How do you cover a greasy patch of protein when charged side chains stand all around it? That was the problem posed by this largely helical site on phage antitermination protein Q from Hahella. A binder had to fit against leucines, a valine, an isoleucine and a methionine while accommodating their acidic and basic neighbours.

Here is the target: MTDSILLDVTRDWLVRYGRWVRAGGVLPRFERVETCLDDYDGSELLTDDQALIVDKALALLSRVQPFEGKAIKWAYIDRREIRVIARDLGRSYGAARELLRMGECIMSGLLQPHLPTHLLVDRVRNGR

And here is our starting point, a 63-residue minibinder: MRRSNLRFLRRMQRAIRKYKRRYDEALRSEGGDPELVELYRAAYIALVRHYRSYRDEAEREAA

Co-folded model of the target and the binder:
């Protein structure tokens, strides 16, 4: 129902994916599952299966839309600010922001079949 | 509606047209990577949906 919720969940998965990558999750060649034990308060981390879904989707995005893929990687894995991404791409701040938004929209489509949006759509809580 | 919203909406429309064209070309060529064909379709659907939602929200703010 709400596409803003889908986009919010997609961004959350991208943040958690970046954390998983930085913790050594999907290492080239011979990786063992490194524990993704952050100092987190126990919030859900992506499982290895979920992270590999994101990784594959991001690889496909990067093949078709290289600038959007690069922007996503820099924003969520390297945690570069949009200003830095713009400078590194040789583009304006607004153009870099639009690349990131576009990448997020496309990623939401690629990830949607793996998200439980069907189960999530009807939990409306008003009042409090 | 504000100018930045209009610019982004136009950018989404261009992306939607691009993915539709790429999908049509892949169907016609018959040699494309099937995973890419599915990517084009999924991205097209997501972009159309987000375009509509974003447009409706942007119009509501302008009213």
């Amino acid at each position: 129902m709400t596409d803003s919720i889908l986009l919010d969940v997609t961004r959350d998965w991208l943040v958690r994916y970046g954390r998983w990558v930085r913790a050594g999750g999907v290492l080239p060649r011979f990786e063992r599952v490194e524990t993704c034990l952050d100092d987190y308060d126990g919030s859900e981390l992506l499982t290895d299966d979920q992270a590999l879904i994101v990784d594959k989707a991001l690889a496909l995005l990067s093949r078709v839309q290289p600038f959007e893929g690069k922007a996503i990687k820099w924003a969520y894995i390297d945690r570069r600010e949009i200003r830095v991404i713009a400078r590194d791409l040789g583009r304006s701040y607004g153009a870099a922001r639009e690349l990131l938004r576009m990448g997020e929209c496309i990623m939401s489509g690629l990830l949607q079949p793996h998200l439980p949006t069907h189960l999530l759509v009807d939990r409306v809580r008003n009042g409090r | 509606m504000r100018r930045s919203n209009l610019r982004f909406l136009r950018r989404m429309q261009r992306a939607i047209r691009k993915y539709k064209r790429r999908y049509d070309e892949a169907l016609r060529s018959e040699g494309g990577d099937p995973e890419l064909v599915e990517l084009y379709r999924a991205a097209y659907i997501a972009l159309v949906r987000h375009y509509r939602s974003y447009r409706d929200e942007a119009e509501r703010e302008a009213a």

Every structure and every change in binding that I will describe was computed, and none was measured at the bench.

The binder presented two helices. The first lay against the target's Glu98, Arg101 and Met102 and reached Val64, while the second crossed Leu60, Ile106 and Leu110 and extended to Asp3. Each variant added one mutation to the best design so far, which I will call the working design, and was compared with it. Mutations always refer to the binder.

We began with p.Val37Thr, and binding-wise, the variant was predicted to be improved. Neither valine nor threonine at this second-helix position kept steady contact with the target. The binder's Glu35 did settle against target Leu60, but the contacts offered no direct explanation for the gain. This variant became the working design.

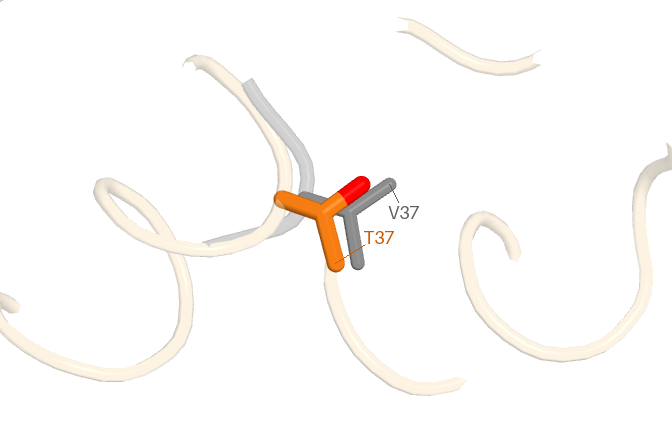
The p.Val37Thr site, with no target residue close enough to draw; in the close-ups, old side chains are gray, new ones orange and target residues blue. In every panel, a dashed line is a polar contact in that particular model; the text follows the consensus of the predictions, so the two can differ.

Our model estimated that p.Phe8Val greatly diminished binding. In the first helix, Phe8 had rested on the target's Glu98 and Arg101, and with valine the complex could no longer be placed reliably. A broad ring can cover the carbon stretches of those long side chains, which a short branch probably could not reach. Phe8 stayed.

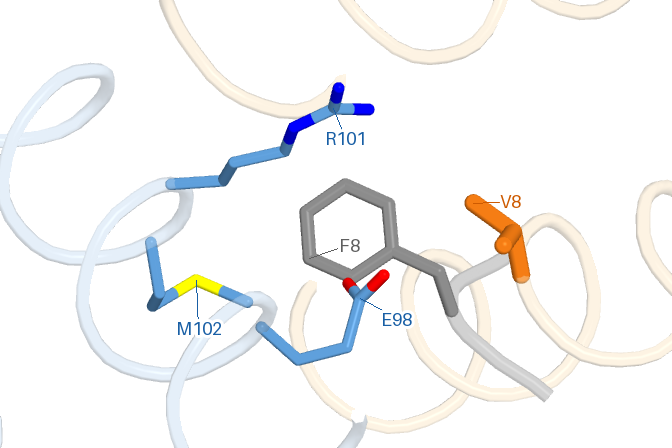
The p.Phe8Val mutation beside target Glu98, Arg101 and Met102.

Once p.Arg22Glu was introduced, the predicted interaction persisted essentially unaltered. Arg22, in the first helix, had only grazed target Val64, and glutamate made no lasting contact. With so little at stake, even a charge reversal was apparently tolerated. We kept arginine.

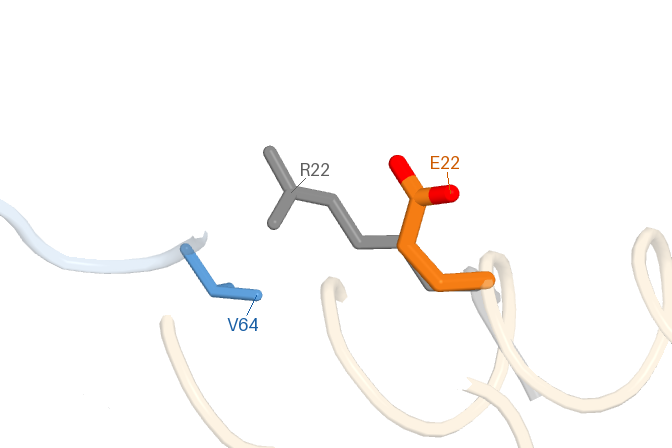
The p.Arg22Glu mutation near target Val64.

Consider p.Glu35Met. Relative to the working design, its predicted affinity was lowered. Glu35, in the second helix, had formed a salt bridge with target Lys56 and leaned on Leu60. Methionine lay against Lys56 but could not pair with its charge, and a new bridge from the binder's Arg49 to target Asp3 evidently did not compensate. Glutamate remained.

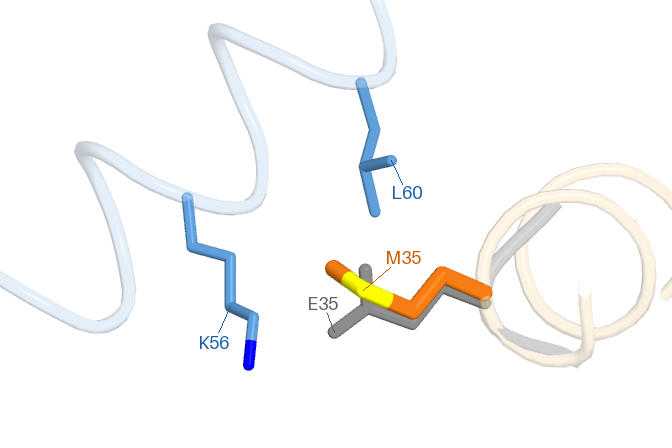
The p.Glu35Met mutation with target Lys56 and Leu60.

In modelled binding, the p.Leu39Ile variant was impaired. Leu39, one turn further along, had touched the target's Leu60, Val64 and Leu110, whereas isoleucine missed Val64. These isomers are equally large, so branching nearer the backbone probably suited this hydrophobic patch less well. We retained leucine.

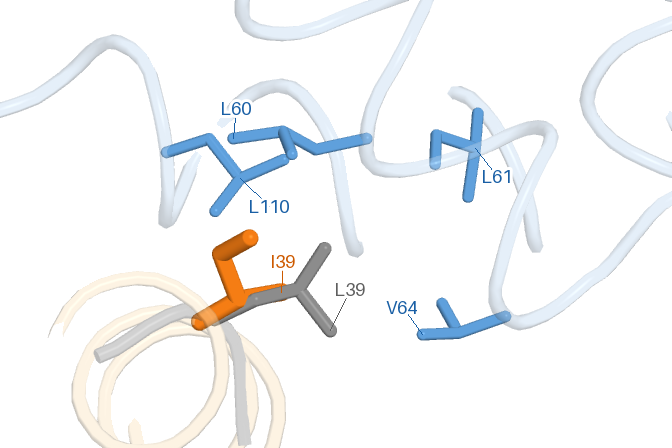
The p.Leu39Ile mutation among target Leu60, Leu61, Val64 and Leu110.

The model estimated that p.Arg7Asn reduced binding. In the working design, Arg7 reached from the first helix to make a salt bridge with target Glu98. Asparagine, shorter and neutral, hardly met that residue, so either reach or charge could have been the issue. The mutation was dropped.

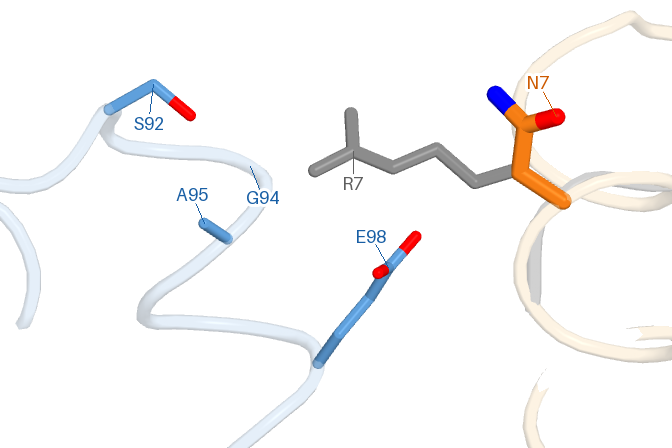
The p.Arg7Asn mutation near target Ser92, Gly94, Ala95 and Glu98.

With p.Arg7Gln in place, the computed interaction weakened. Glutamine offered an extra methylene over asparagine, yet it too only brushed target Glu98. Together, the two amides suggested that polarity alone could not replace a long, positively charged side chain, and Arg7 stayed.

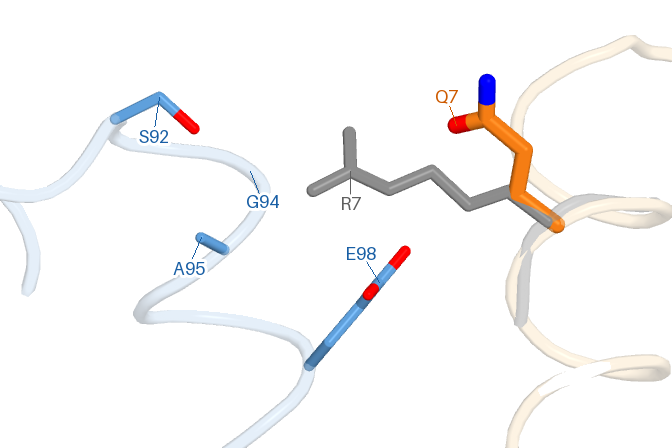
The p.Arg7Gln mutation near target Ser92, Gly94, Ala95 and Glu98.

Take p.Asp33Lys, for which the expected affinity fell below that of the working design. From the loop between the binder's helices, Asp33 had paired with target Arg63. Lysine found no stable partner, and presumably an attraction had been exchanged for a charge that arginine would repel. We left the aspartate in place.

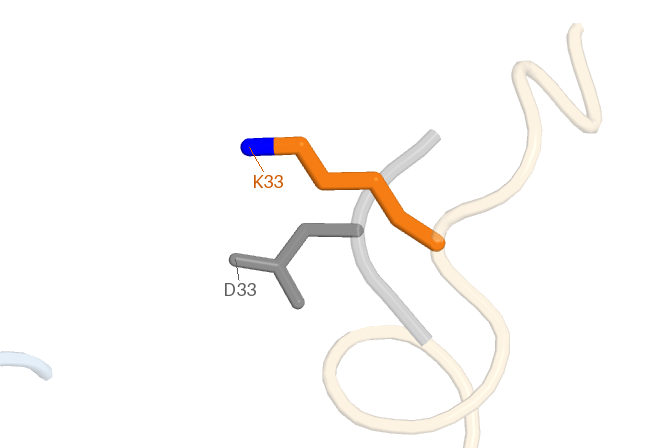
The p.Asp33Lys site, with the old binder overlaid on the new pose and no target residue close enough to draw.

As for p.Leu36Tyr, predicted binding was improved. Leucine at this second-helix position had lain against target Arg63, while tyrosine lay against Lys56, whose long carbon chain can suit an aromatic ring.

The wider interface shifted too. The binder's Phe8 and Met12 gained contact with target Met102, and its Lys18 hydrogen-bonded to the backbone of Val64. Meanwhile, Asp33 lost its bridge to Arg63, Glu35 left Leu60, and Leu39 left Val64. The benefit may therefore have come from reseating the binder as a whole. This became the working design.

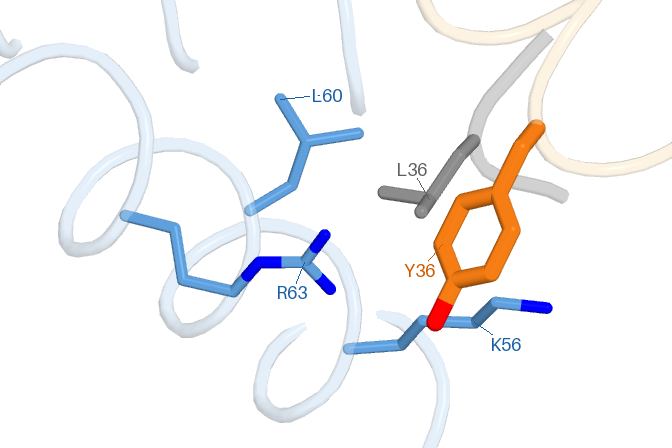
The p.Leu36Tyr mutation with target Lys56, Leu60 and Arg63, the old binder overlaid on the new pose.

Our model estimated that p.Glu35Arg diminished binding. In the new arrangement, Glu35 both rested on target Lys56 and paired with its charge. Arginine scarcely touched the lysine, as you might expect of two positive groups, and was not adopted.

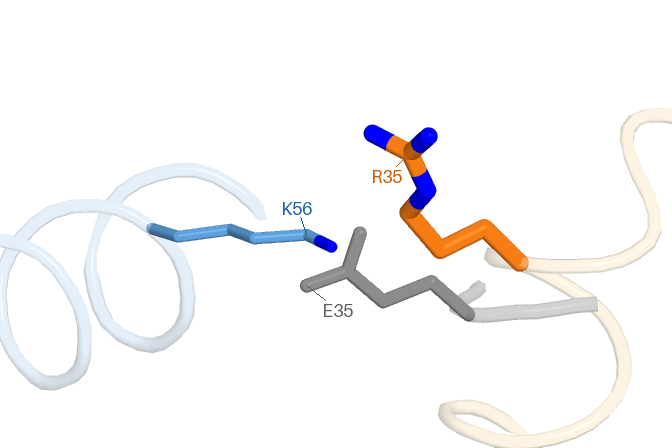
The p.Glu35Arg mutation beside target Lys56.

Once p.Glu35Ile was introduced, the predicted interaction weakened sharply. Isoleucine had no persistent contact with Lys56 or anything else on the target. Methionine, arginine and isoleucine had all given up the same salt bridge, which pointed to the negative charge as the useful feature. Glu35 stayed.

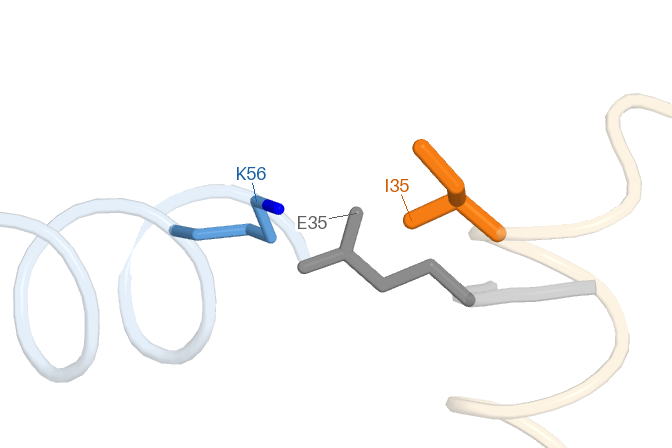
The p.Glu35Ile mutation beside target Lys56.

Now consider p.Phe8Ser. Against the working design, its computed affinity was much lower. Phe8 by then covered the target's Glu98, Arg101 and Met102, and serine left the model without a dependable arrangement of the complex. A small hydroxyl-bearing side chain presumably replaced little of that surface, so we kept the ring.

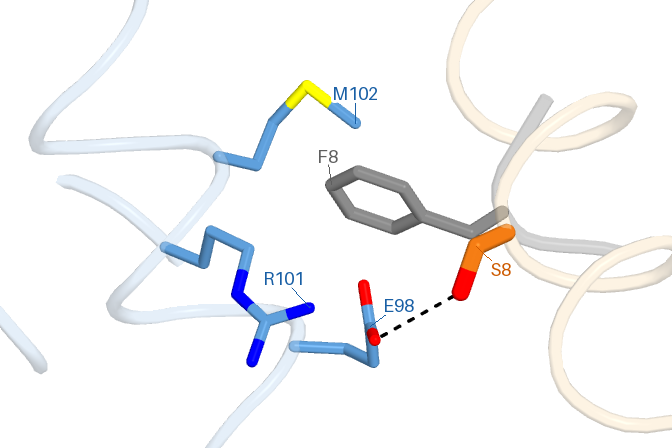
The p.Phe8Ser mutation with target Glu98, Arg101 and Met102.

Binding-wise, the p.Ala42Ile variant was predicted to be impaired. Ala42, in the second helix, had just skimmed target Gly109, and isoleucine reached Pro113. Other contacts appeared as well, from the binder's Arg11 to Met102, Ala46 to Gly109, and Ser53 to Asp3. Those additions did not explain the decline, though the bulk may have fitted awkwardly. Alanine was retained.

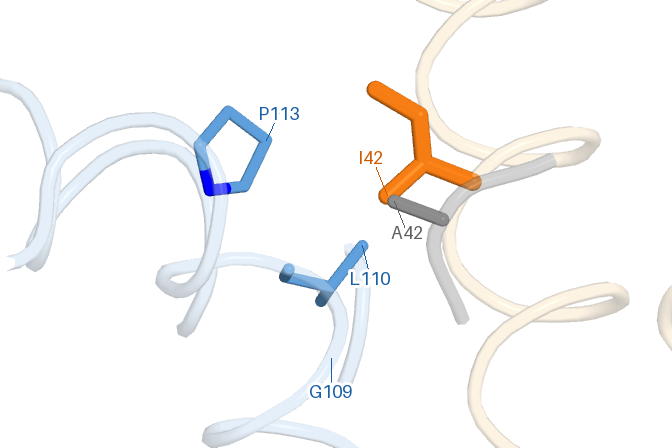
The p.Ala42Ile mutation near target Gly109, Leu110 and Pro113.

The model estimated that p.Phe8Lys cut binding drastically. The ring's contacts with target Glu98, Arg101 and Met102 gave way to a complex with no trustworthy placement. Lysine might in principle have paired with Glu98, but it also brought positive charge near Arg101. Like valine and serine, it lacked a large, flat, nonpolar face, the likeliest common cause. Phe8 remained.

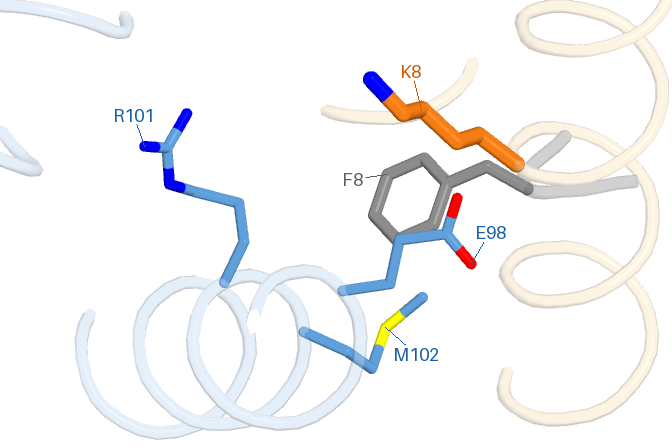
The p.Phe8Lys mutation with target Glu98, Arg101 and Met102.

When p.Met12Ile went in, the modelled interaction became far weaker. Yet both side chains at this first-helix position touched target Met102, and the binder's Arg11, Ala46 and Ser53 gained the same contacts as with p.Ala42Ile. The contacts did not account for the loss. Perhaps flexible methionine fitted where a stiffer, branched residue could not. We kept Met12.

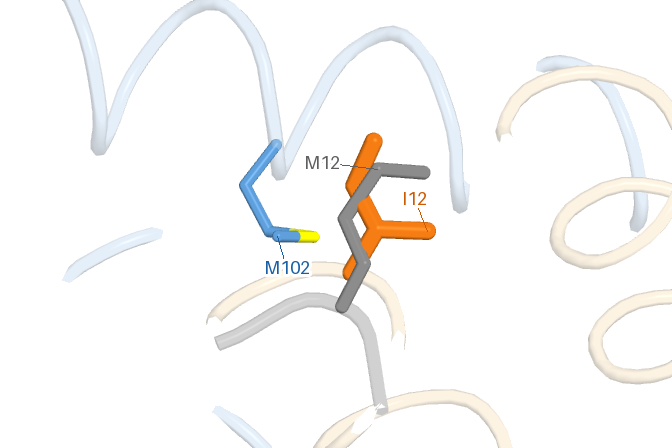
The p.Met12Ile mutation against target Met102.

Look at p.Leu47Asn, where predicted affinity dropped far below that of the working design. Leu47, in the second helix, had sat on target Ile106, and with asparagine no convincing complex emerged. An amide pressed against hydrocarbon gives up water without gaining hydrogen-bond partners, which plausibly explained the cost. Leucine stayed.

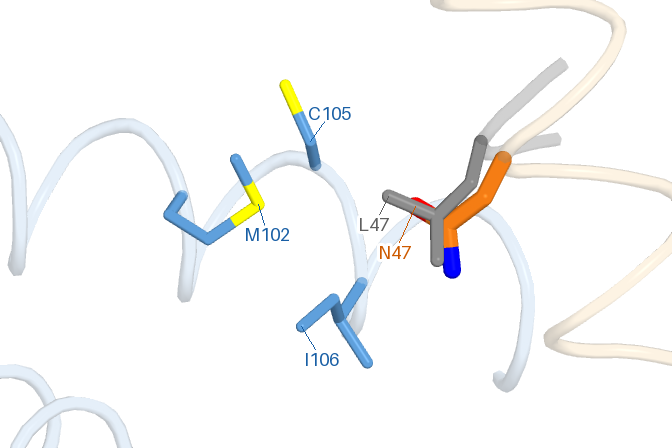
The p.Leu47Asn mutation near target Met102, Cys105 and Ile106.

In predicted binding, the p.Arg11Tyr variant was improved. Arg11, in the first helix, had made a salt bridge with target Glu98 but also sat near the like charge of Arg91. Tyrosine lay on Glu98 and Met102 and hydrogen-bonded to Glu68. It probably suited this mixed surface by offering both a ring and a hydroxyl while removing the repulsion, and the binder's Arg7 still paired with Glu98. This became the working design.

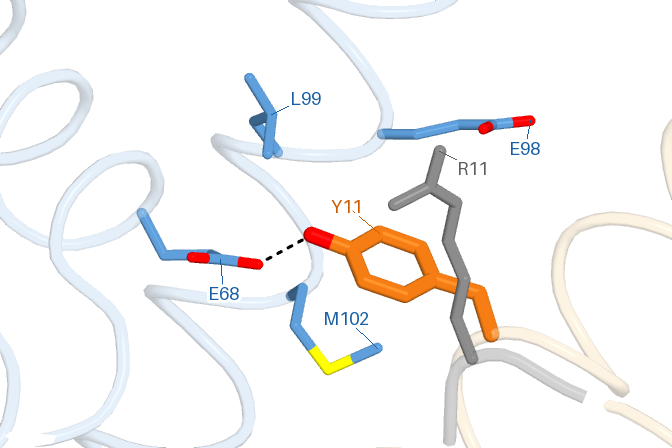
The p.Arg11Tyr mutation with target Glu68, Glu98, Leu99 and Met102.

Our model estimated that p.Arg49Leu did not appreciably change binding. Arg49, in the second helix, had formed a salt bridge with target Asp3, and leucine held no regular contact. The binder's Ser53 gained a hydrogen bond to Asp3, which may have offset the loss. With no clear advantage, we kept arginine.

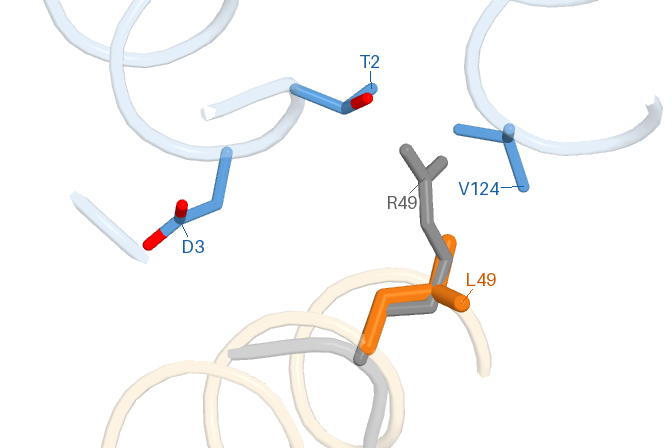
The p.Arg49Leu mutation near target Thr2, Asp3 and Val124.

Once p.Tyr36Leu was introduced, the predicted interaction remained about the same. Tyrosine had covered target Lys56 and Leu60, and the restored leucine returned to Arg63. The binder's Asp33 regained its bridge to Arg63, Leu39 regained Val64, and Arg7 settled onto Glu98. In exchange, Lys18 and Arg22 stopped packing against Val64, and Glu35 against Lys56. With Tyr11 present, the two arrangements seemed comparable, so the earlier advantage of Tyr36 may have depended on context. Tyrosine stayed.

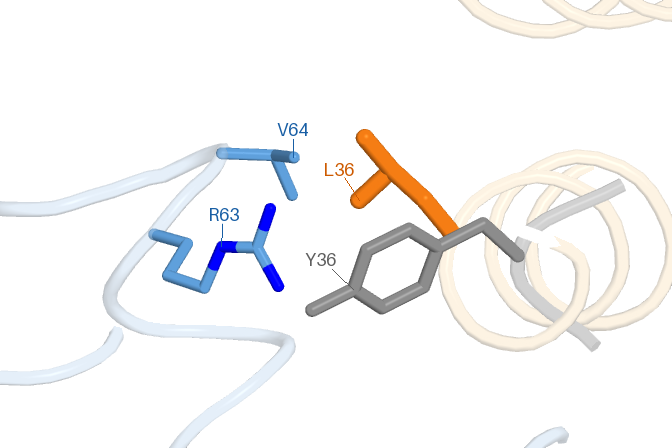
The p.Tyr36Leu mutation with target Arg63 and Val64, the old binder overlaid on the new pose.

The best design overall therefore carried p.Val37Thr, p.Leu36Tyr and p.Arg11Tyr. It was predicted to bind far better than the starting design, with a confidently modelled interface.

Here is its sequence: MRRSNLRFLRYMQRAIRKYKRRYDEALRSEGGDPEYTELYRAAYIALVRHYRSYRDEAEREAA

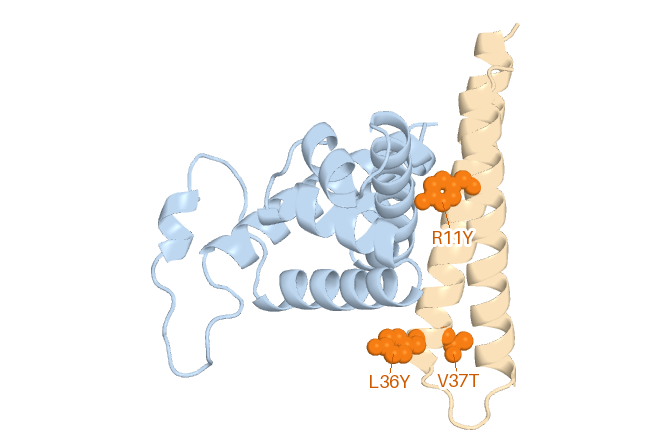
The final complex, with the target pale blue, the binder pale orange and the side chains that differ from the start as orange spheres.

So what did this target want from a binder? Around its Glu98 and Met102, the predictions favored phenylalanine at binder position 8, methionine at 12, and a tyrosine at 11 that could reach target Glu68. Along the second helix, they favored leucine at 47 against target Ile106 and at 39 against Leu60 and Leu110, with a small residue at 42. The binder's Tyr19 and His50 also made contacts, but were never varied.

Among the charges, the predictions favored arginine at binder position 7 for target Glu98 and glutamate at 35 for Lys56. Positions 22 and 49 tolerated the replacements tried, position 36 eventually accepted tyrosine or leucine, and threonine at 37 was preferred for no evident reason.

They argued against removing the ring at position 8, making 47 polar, putting isoleucine at 12, 39 or 42, losing the charge pairs at 7 and 35, or putting lysine at 33 while it faced target Arg63. In short, the model favored well-fitted nonpolar side chains over the greasy patch and complementary charges at selected points on its rim.